Engineer: The target is a ubiquinone biosynthesis O-methyltransferase from Spirochaetota, possibly one domain of it: MSEWFEDETFWITYAPLMFDEVRWAEVKTSVDNILKLAPIGPGAPVLDICCGVGRHTSEFARRGFAVTGVDITQAYLDAAKETAAGAPIQPEFIHQDVRHFLRPKSFKLCLNLFASFGYFGNPRDDLLVLKNCARNLSPGGWFILETLGKEVEARDFLVTEEFERGGWQVRTEYEVVDDWEGVRNRWILRDGDKVVDRSFVLRLYSALEMKTALREAGFTQIDIFGGLDGRPYDQNALSLVARAAVK

The starting binder is a nanobody: QVQLVESGGGLVQPGGSLRLSCAASGRNFRIQTFYLLAWFRQAPGQGLEAVATIFNEGGRTYYADSVKGRFTISRDNSKNTLYLQMNSLRAEDTAVYYCAAGDYLRPGQEYWGQGTLVTVSS

A model of the two together, with the target as the first chain:
């Protein structure tokens, strides 16, 4: 199935320019909101798992935090290093599968943002990631997870979408699988007789399922919000945001 | 499927004002559930330019330097409508204006209106 680096072509080619500019402009506000949800002291160590091209990593670093970003895709980390240039403390970027990243009790804040949770294809690996996040936090440390949320995805569910991008006719198809435990994403790109057809499954968690998984991973003080701004998780939610602590 | 419809465009003299509306329709299409709502424009022979954006997470706004202080983006969730108030219009504001709604966390999901023409001419 596609890896993050294989999605890079789709991401760069098919994402509208507006959303790229908006995502960068939004990062400062997102970091403000995260720090309101999970207050930590100046210079505290922060872990950004599945950090991608390091948007949030770089912003935390510019604010003087000691940031470690972990991602399986080296090309993303190379871009992240360029983005973080000039920060007071240079982030550490680690090329590793997040299921295997362990630095026990080393961080005051652990982040899993930008709907990067649920791509491993089974709940056991998802739970392993959560357990490792809990182990990586020092006592009183915070975990923040931002994902689509099953309830939000069900409200906003699209079966198909068609558009043109970069000379390609693009059709996306979405299918609920395993009684809403996941959504199969199918991307069909056509340029005349050339056809690229790729599929993957994103696992979805309801608020109850997420709380259950976080409790099983060893977190306490588990709260669910409808966005990083701390809004209620209800019919007007933007996303599912989980905040949890370790003792 | 397109569920955004712009209106309020037309011919206006320099220094004039227009208010663009973008009505969102569809049973499950509610503007408060998107991460962002935006107006874009495209002048003849030019690329697409982001004009104004409202971020629903926190309500923050962004404006292009070319329109800052003259244009105001707003929304009315009860009417499911996005607005662009354009004051002190100039000839360089002539363009087709598009509204858009996007979901930062759902790659590939974006919605665009069909556009409305604004012509600023004496």
């Amino acid at each position: 199935m596609s890896e993050w680096f294989e999605d890079e072509t789709f991401w760069i080619t098919y994402a509208p320019l507006m959303f790229d500019e908006v995502r960068w402009a939004e990062v400062k506000t997102s970091v403000d909101n995260i720090l309101k949800l999970a207050p930590i002291g100046p210079g505290a160590p922060v872990l950004d798992i599945c950090c991608g091209v390091g948007r949030h990593t770089s912003e935390f670093a510019r604010r003087g935090f000691a940031v470690t970003g972990v991602d399986i895709t080296q090309a993303y980390l190379d871009a992240a290093k360029e983005t973080a240039a000039g920060a007071p403390i240079q982030p550490e970027f680690i090329h590793q599968d997040v299921r295997h990243f362990l630095r026990p009790k080393s961080f005051k804040l652990c982040l899993n943002l930008f709907a990067s949770f649920g791509y491993f294809g089974n709940p056991r690996d998802d739970l392993l990631v959560l357990k490792n996040c809990a182990r990586n936090l020092s006592p009183g440390g915070w975990f923040i997870l931002e994902t689509l949320g099953k309830e939000v995805e069900a409200r906003d569910f699209l079966v198909t979408e068609e558009f043109e991008r970069g000379g390609w006719q693009v059709r996306t198809e979405y299918e609920v699988v395993d009684d809403w435990e996941g959504v199969r994403n199918r991307w069909i790109l056509r340029d005349g007789d050339k056809v690229v057809d790729r599929s993957f499954v994103l696992r979805l968690y309801s608020a109850l399922e997420m709380k259950t998984a976080l409790r099983e991973a060893g977190f306490t003080q588990i709260d669910i919000f409808g966005g990083l701004d701390g809004r209620p998780y209800d019919q007007n939610a933007l996303s599912l945001v989980a905040r949890a602590a370790v003792k | 499927q397109v569920q955004l419809v712009e209106s309020g465009g037309g011919l206006v003299q320099p220094g004039g004002s227009l208010r663009l509306s973008c009505a969102a329709s569809g049973r499950n299409f509610r503007i408060q559930t998107f991460y962002l709502l935006a107006w874009f424009r495209q002048a003849p022979g030019q690329g697409l330019e982001a004009v104004a954006t409202i971020f629903n997470e926190g309500g923050r706004t962004y404006y292009a330097d070319s329109v800052k202080g003259r244009f105001t983006i707003s929304r009315d969730n009860s009417k499911n409508t996005l607005y662009l108030q354009m004051n002190s219009l100039r000839a360089e504001d002539t363009a087709v204006y598009y509204c858009a709604a996007g979901d930062y966390l759902r790659p590939g999901q974006e919605y665009w209106g069909q556009g409305t023409l604004v012509t600023v001419s004496s």

Both are numbered sequentially, without an antibody scheme. How does the nanobody sit?

Analyst: In CDR1, Tyr35 hydrogen-bonds to target Glu146 and Ser239. In CDR2, Phe55 rests on target Val22 and Glu26, while Glu57 meets the target loop around Leu228. CDR3 sets Tyr104 and Leu105 against target Phe114, and its Arg106 and Glu110 form salt bridges. All structures and binding outcomes here come from computation rather than experiment.

Engineer: Binder Asp103, in CDR3, has no lasting contact with the target. What does D103I do?

Analyst: The variant ranks about the same, so the parent sequence, the best design so far, stays. The isoleucine cannot be placed reliably, but the result suggests that this charge matters little.

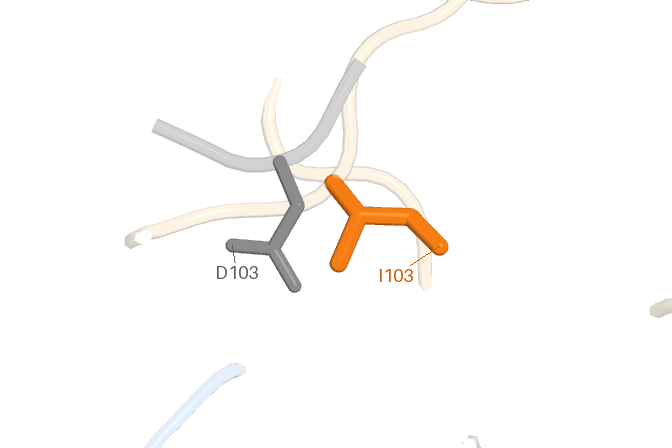
The binder's D103I replacement, with the old side chain gray and the new one orange; target residues, blue in close-ups, are too distant to appear here. These views use one predicted model apiece and draw its polar contacts as dashes; the discussion ignores those that don't recur across predictions.

Engineer: Binder Glu57 touches target Leu228, Asp229 and Leu238 and hydrogen-bonds to the Leu228 backbone, close to the acidic Glu26, Glu146 and Asp229. What about E57K?

Analyst: It is predicted to bind worse, and its pose is uncertain. Reversing the charge should ease repulsion, so the glutamate's fit and hydrogen bond may be worth more than that relief.

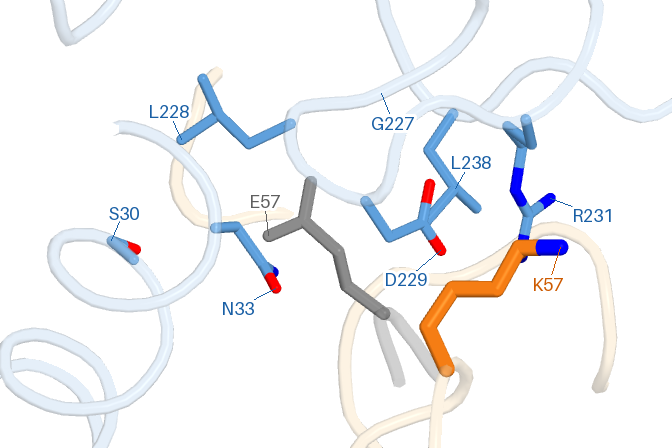
E57K with target Asn33, Leu228, Asp229 and Leu238.

Engineer: In CDR3, Arg106 lies against target Leu148 and forms a salt bridge with Glu153. How does R106I fare?

Analyst: Predicted affinity falls. There is no dependable structure, but isoleucine cannot form a salt bridge, which is a plausible cause.

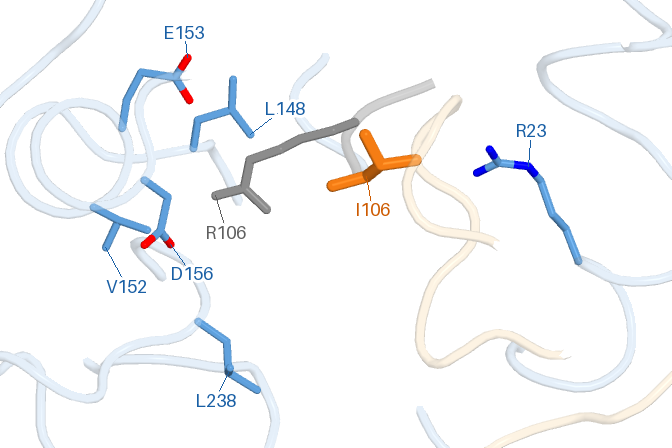
R106I with target Leu148, Glu153 and Asp156.

Engineer: Further along CDR3, Glu110 touches target Phe19 and pairs with Arg165. What happens with E110D?

Analyst: That ranks worse. Its contacts are unresolved, though aspartate keeps the charge and is one carbon shorter, so it may struggle to reach target Arg165.

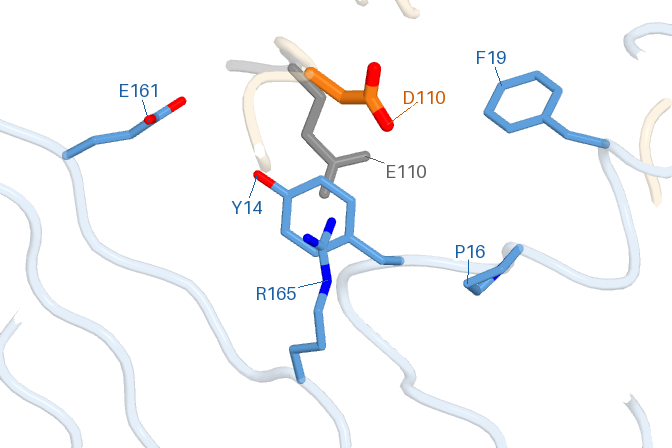
E110D with target Phe19, Glu161 and Arg165.

Engineer: Binder Tyr104 sits against target Arg23 and Phe114. And Y104R?

Analyst: This variant is expected to be a stronger binder and becomes the parent sequence. Arg104 still touches target Phe114, and adds salt bridges to Glu26 and Glu146 and hydrogen bonds to Ser30 and His56. Binder Glu57 also gains contact with target Gly227, and binder Leu105 with target Thr147. A long, positive side chain probably suits this acidic patch better than a neutral ring.

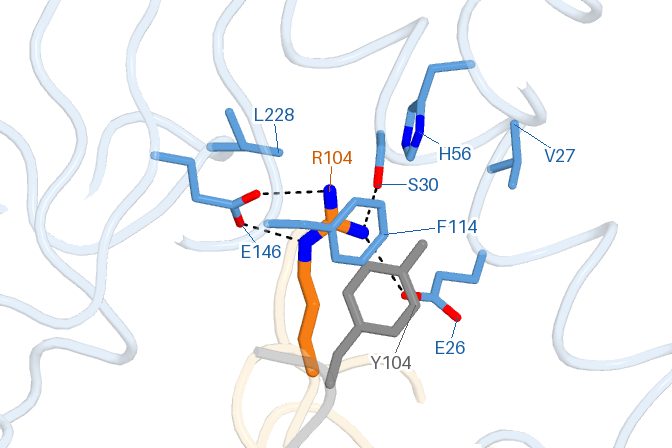
Y104R with target Glu26, Ser30, His56, Phe114 and Glu146.

Engineer: With Arg104 in place, binder Tyr35 only grazes target Glu26 and Leu238. What comes of Y35H?

Analyst: It ranks better and is carried forward. His35 settles against target Leu238. Binder Glu57 is no longer close in charge to target Asp229, while Arg104 loses its hydrogen bond to target Ser30 and its packing against Glu146, keeping the salt bridges. The smaller ring may fit better beside the arginine, but these mixed changes leave the cause open.

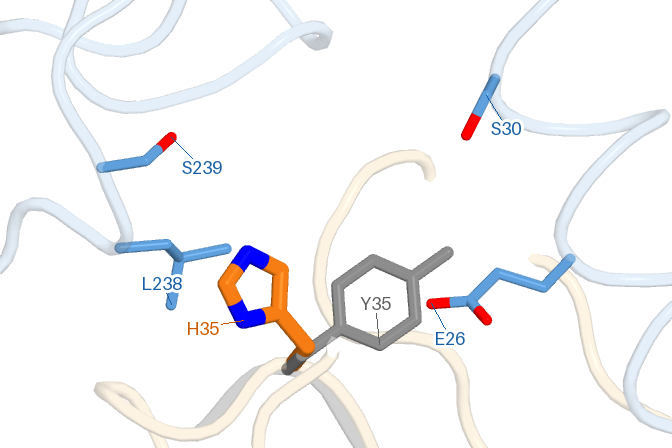
Y35H with target Glu26, Ser30, Leu238 and Ser239.

Engineer: Binder Glu57 now lies along target Gly227, Leu228, Asp229 and Leu238, still bonded to the Leu228 backbone and near Glu146. How does E57I compare?

Analyst: Predicted affinity falls sharply, and no trustworthy pose emerges. A branched hydrocarbon side chain cannot keep that hydrogen bond and may fit the loop poorly.

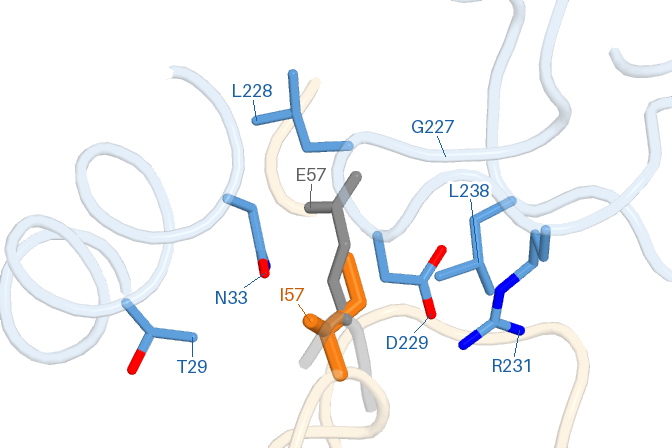
E57I with target Gly227, Leu228, Asp229 and Leu238.

Engineer: And E57Y, replacing the same glutamate against that target loop?

Analyst: It ranks far worse than the parent sequence. Where the tyrosine sits is unclear. Its hydroxyl can hydrogen-bond, but the bulky ring may be unable to present it in the same place.

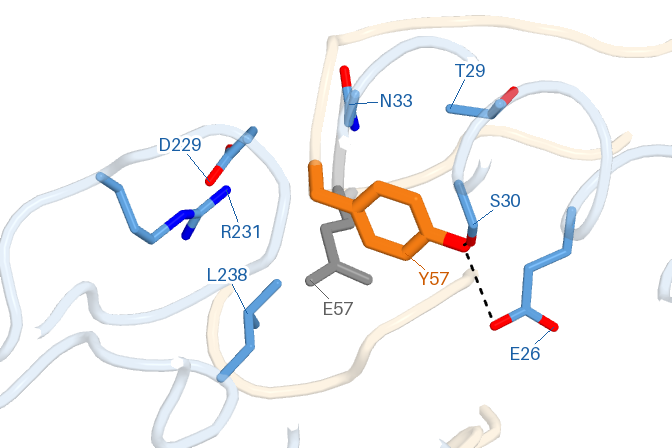
E57Y with target Glu26, Asn33, Asp229 and Leu238.

Engineer: Binder Phe55 covers Val22, Ala25 and Glu26 on a target helix. What does F55W give?

Analyst: The replacement is predicted to weaken binding. Tryptophan keeps target Ala25 and Glu26 but loses Val22, suggesting that the larger ring gives up a useful hydrophobic contact.

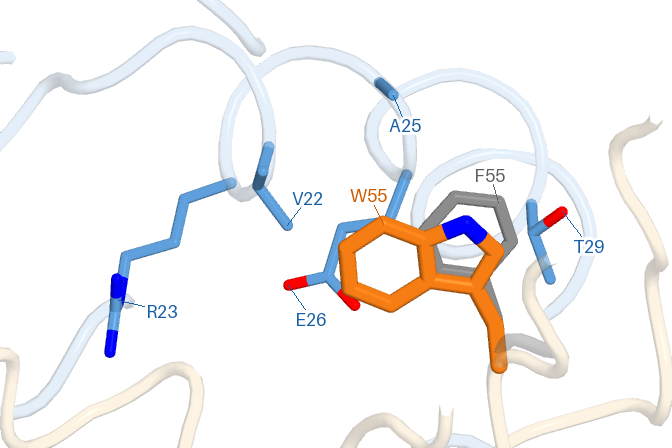
F55W with target Val22, Ala25 and Glu26.

Engineer: Back at binder Glu57, with its hydrogen bond to target Leu228, what about E57D?

Analyst: That is expected to be a far weaker binder. Asp57 touches target Asp229 and Leu238 and makes a backbone hydrogen bond with Asn33, but the Gly227 and Leu228 contacts are gone. Since the charge is unchanged, and lysine, isoleucine and tyrosine also rank worse, the position probably depends on glutamate's combination of reach and hydrogen bonding.

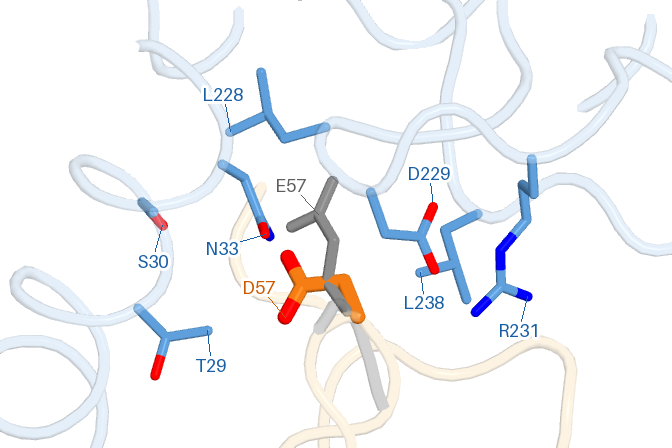
E57D with target Asn33, Leu228, Asp229 and Leu238.

Engineer: Tyr62, in CDR2, leans on target Glu21 and Val22. How does Y62I do?

Analyst: Predicted affinity is essentially unchanged, and the parent sequence keeps tyrosine. Isoleucine merely brushes target Ala25, so the ring's contacts seem to contribute little.

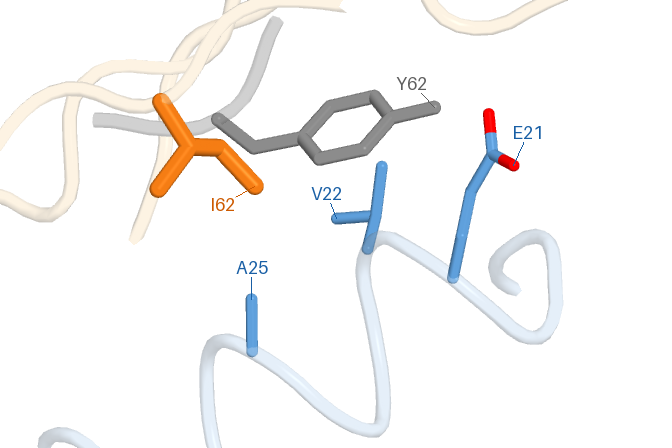
Y62I with target Glu21, Val22 and Ala25.

Engineer: Gly58, also in CDR2, makes only glancing contact with target Asp229. What is the effect of G58S?

Analyst: The variant ranks worse. Ser58 meets target Thr29, binder Pro107 reaches target Met18, and binder Glu110 gains a backbone hydrogen bond with target Glu161. However, binder Glu57 now lies near the like charge of target Glu26. Glycine's flexibility may help position its neighbor, which could outweigh the added contacts.

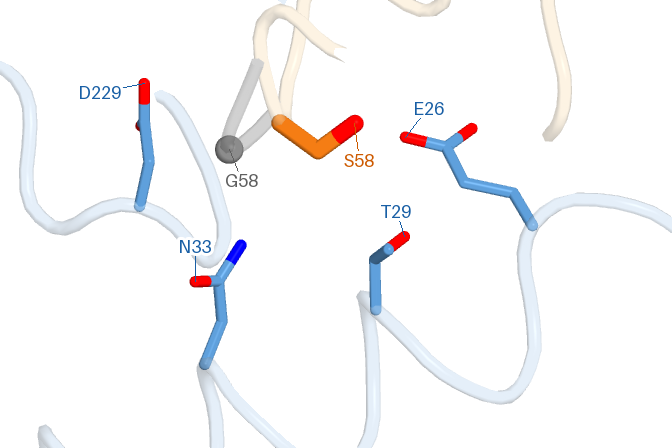
G58S with target Glu26, Thr29, Asn33 and Asp229.

Engineer: Binder Arg104 touches target Phe114 and bridges to Glu26 and Glu146. What about R104P?

Analyst: It is predicted to bind far worse, with no reliable pose. Proline cannot make those salt bridges and restricts the backbone, so both lost charge pairing and a distorted CDR3 could contribute.

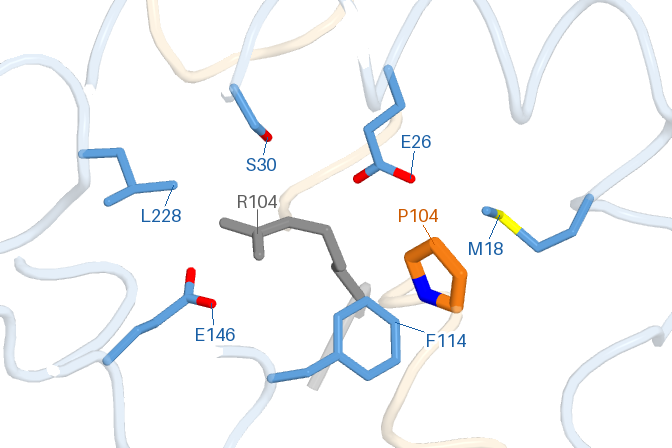
R104P laid onto the parent sequence's pose, with target Glu26, Phe114 and Glu146.

Engineer: Gln109, in CDR3, rests on target Leu158. Where does Q109R land?

Analyst: Predicted affinity rises, and the replacement is kept. Arg109 forms a salt bridge with target Asp156 and a backbone hydrogen bond with Glu161. Binder Leu48 also meets target Phe19, and binder Pro107 gains a backbone hydrogen bond with target Arg165. Together these probably outweigh the new arginine's closeness to target Arg155.

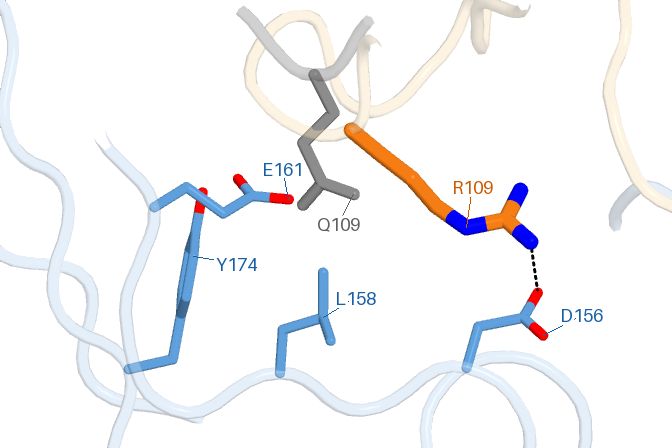
Q109R with target Asp156, Leu158, Glu161 and Tyr174.

Engineer: Which design ranks best overall?

Analyst: The one carrying Y35H, Y104R and Q109R. It ranks far better than the start, and its interface is predicted with moderate confidence. Its sequence is: QVQLVESGGGLVQPGGSLRLSCAASGRNFRIQTFHLLAWFRQAPGQGLEAVATIFNEGGRTYYADSVKGRFTISRDNSKNTLYLQMNSLRAEDTAVYYCAAGDRLRPGREYWGQGTLVTVSS

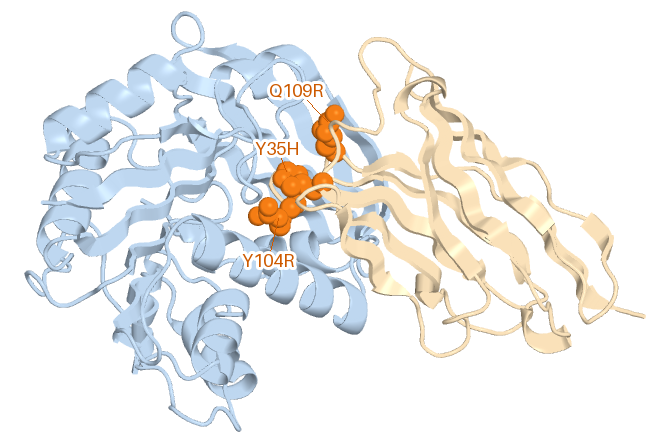
The whole final complex, with the target pale blue, the binder pale orange and the side chains that differ from the start as orange spheres.

Engineer: What does this target want from a binder?

Analyst: The predictions favor long, charged side chains in CDR3, each matched to a local partner: arginine at 104 for target Glu26 and Glu146, at 106 for Glu153 and at 109 for Asp156, with glutamate at 110 for Arg165. Among them, binder Leu105 covers target Phe114, Ala115 and Leu148, although no variant tests it.

Elsewhere they favor histidine at 35 against target Leu238, at least alongside Arg104, and phenylalanine at 55 on the helix bearing target Val22. Position 57 prefers glutamate reaching the target's Leu228 backbone, with glycine beside it at 58. Binder positions 62 and 103 appear more tolerant, judging only from isoleucine.

The predictions argue against shortening the glutamates at 57 and 110, removing the arginines at 104 and 106, or enlarging residues 55 and 58. Nearby like charge alone is a poor reason to replace a residue: binder Glu57 sits among target acids, yet ranks better than every alternative tried there.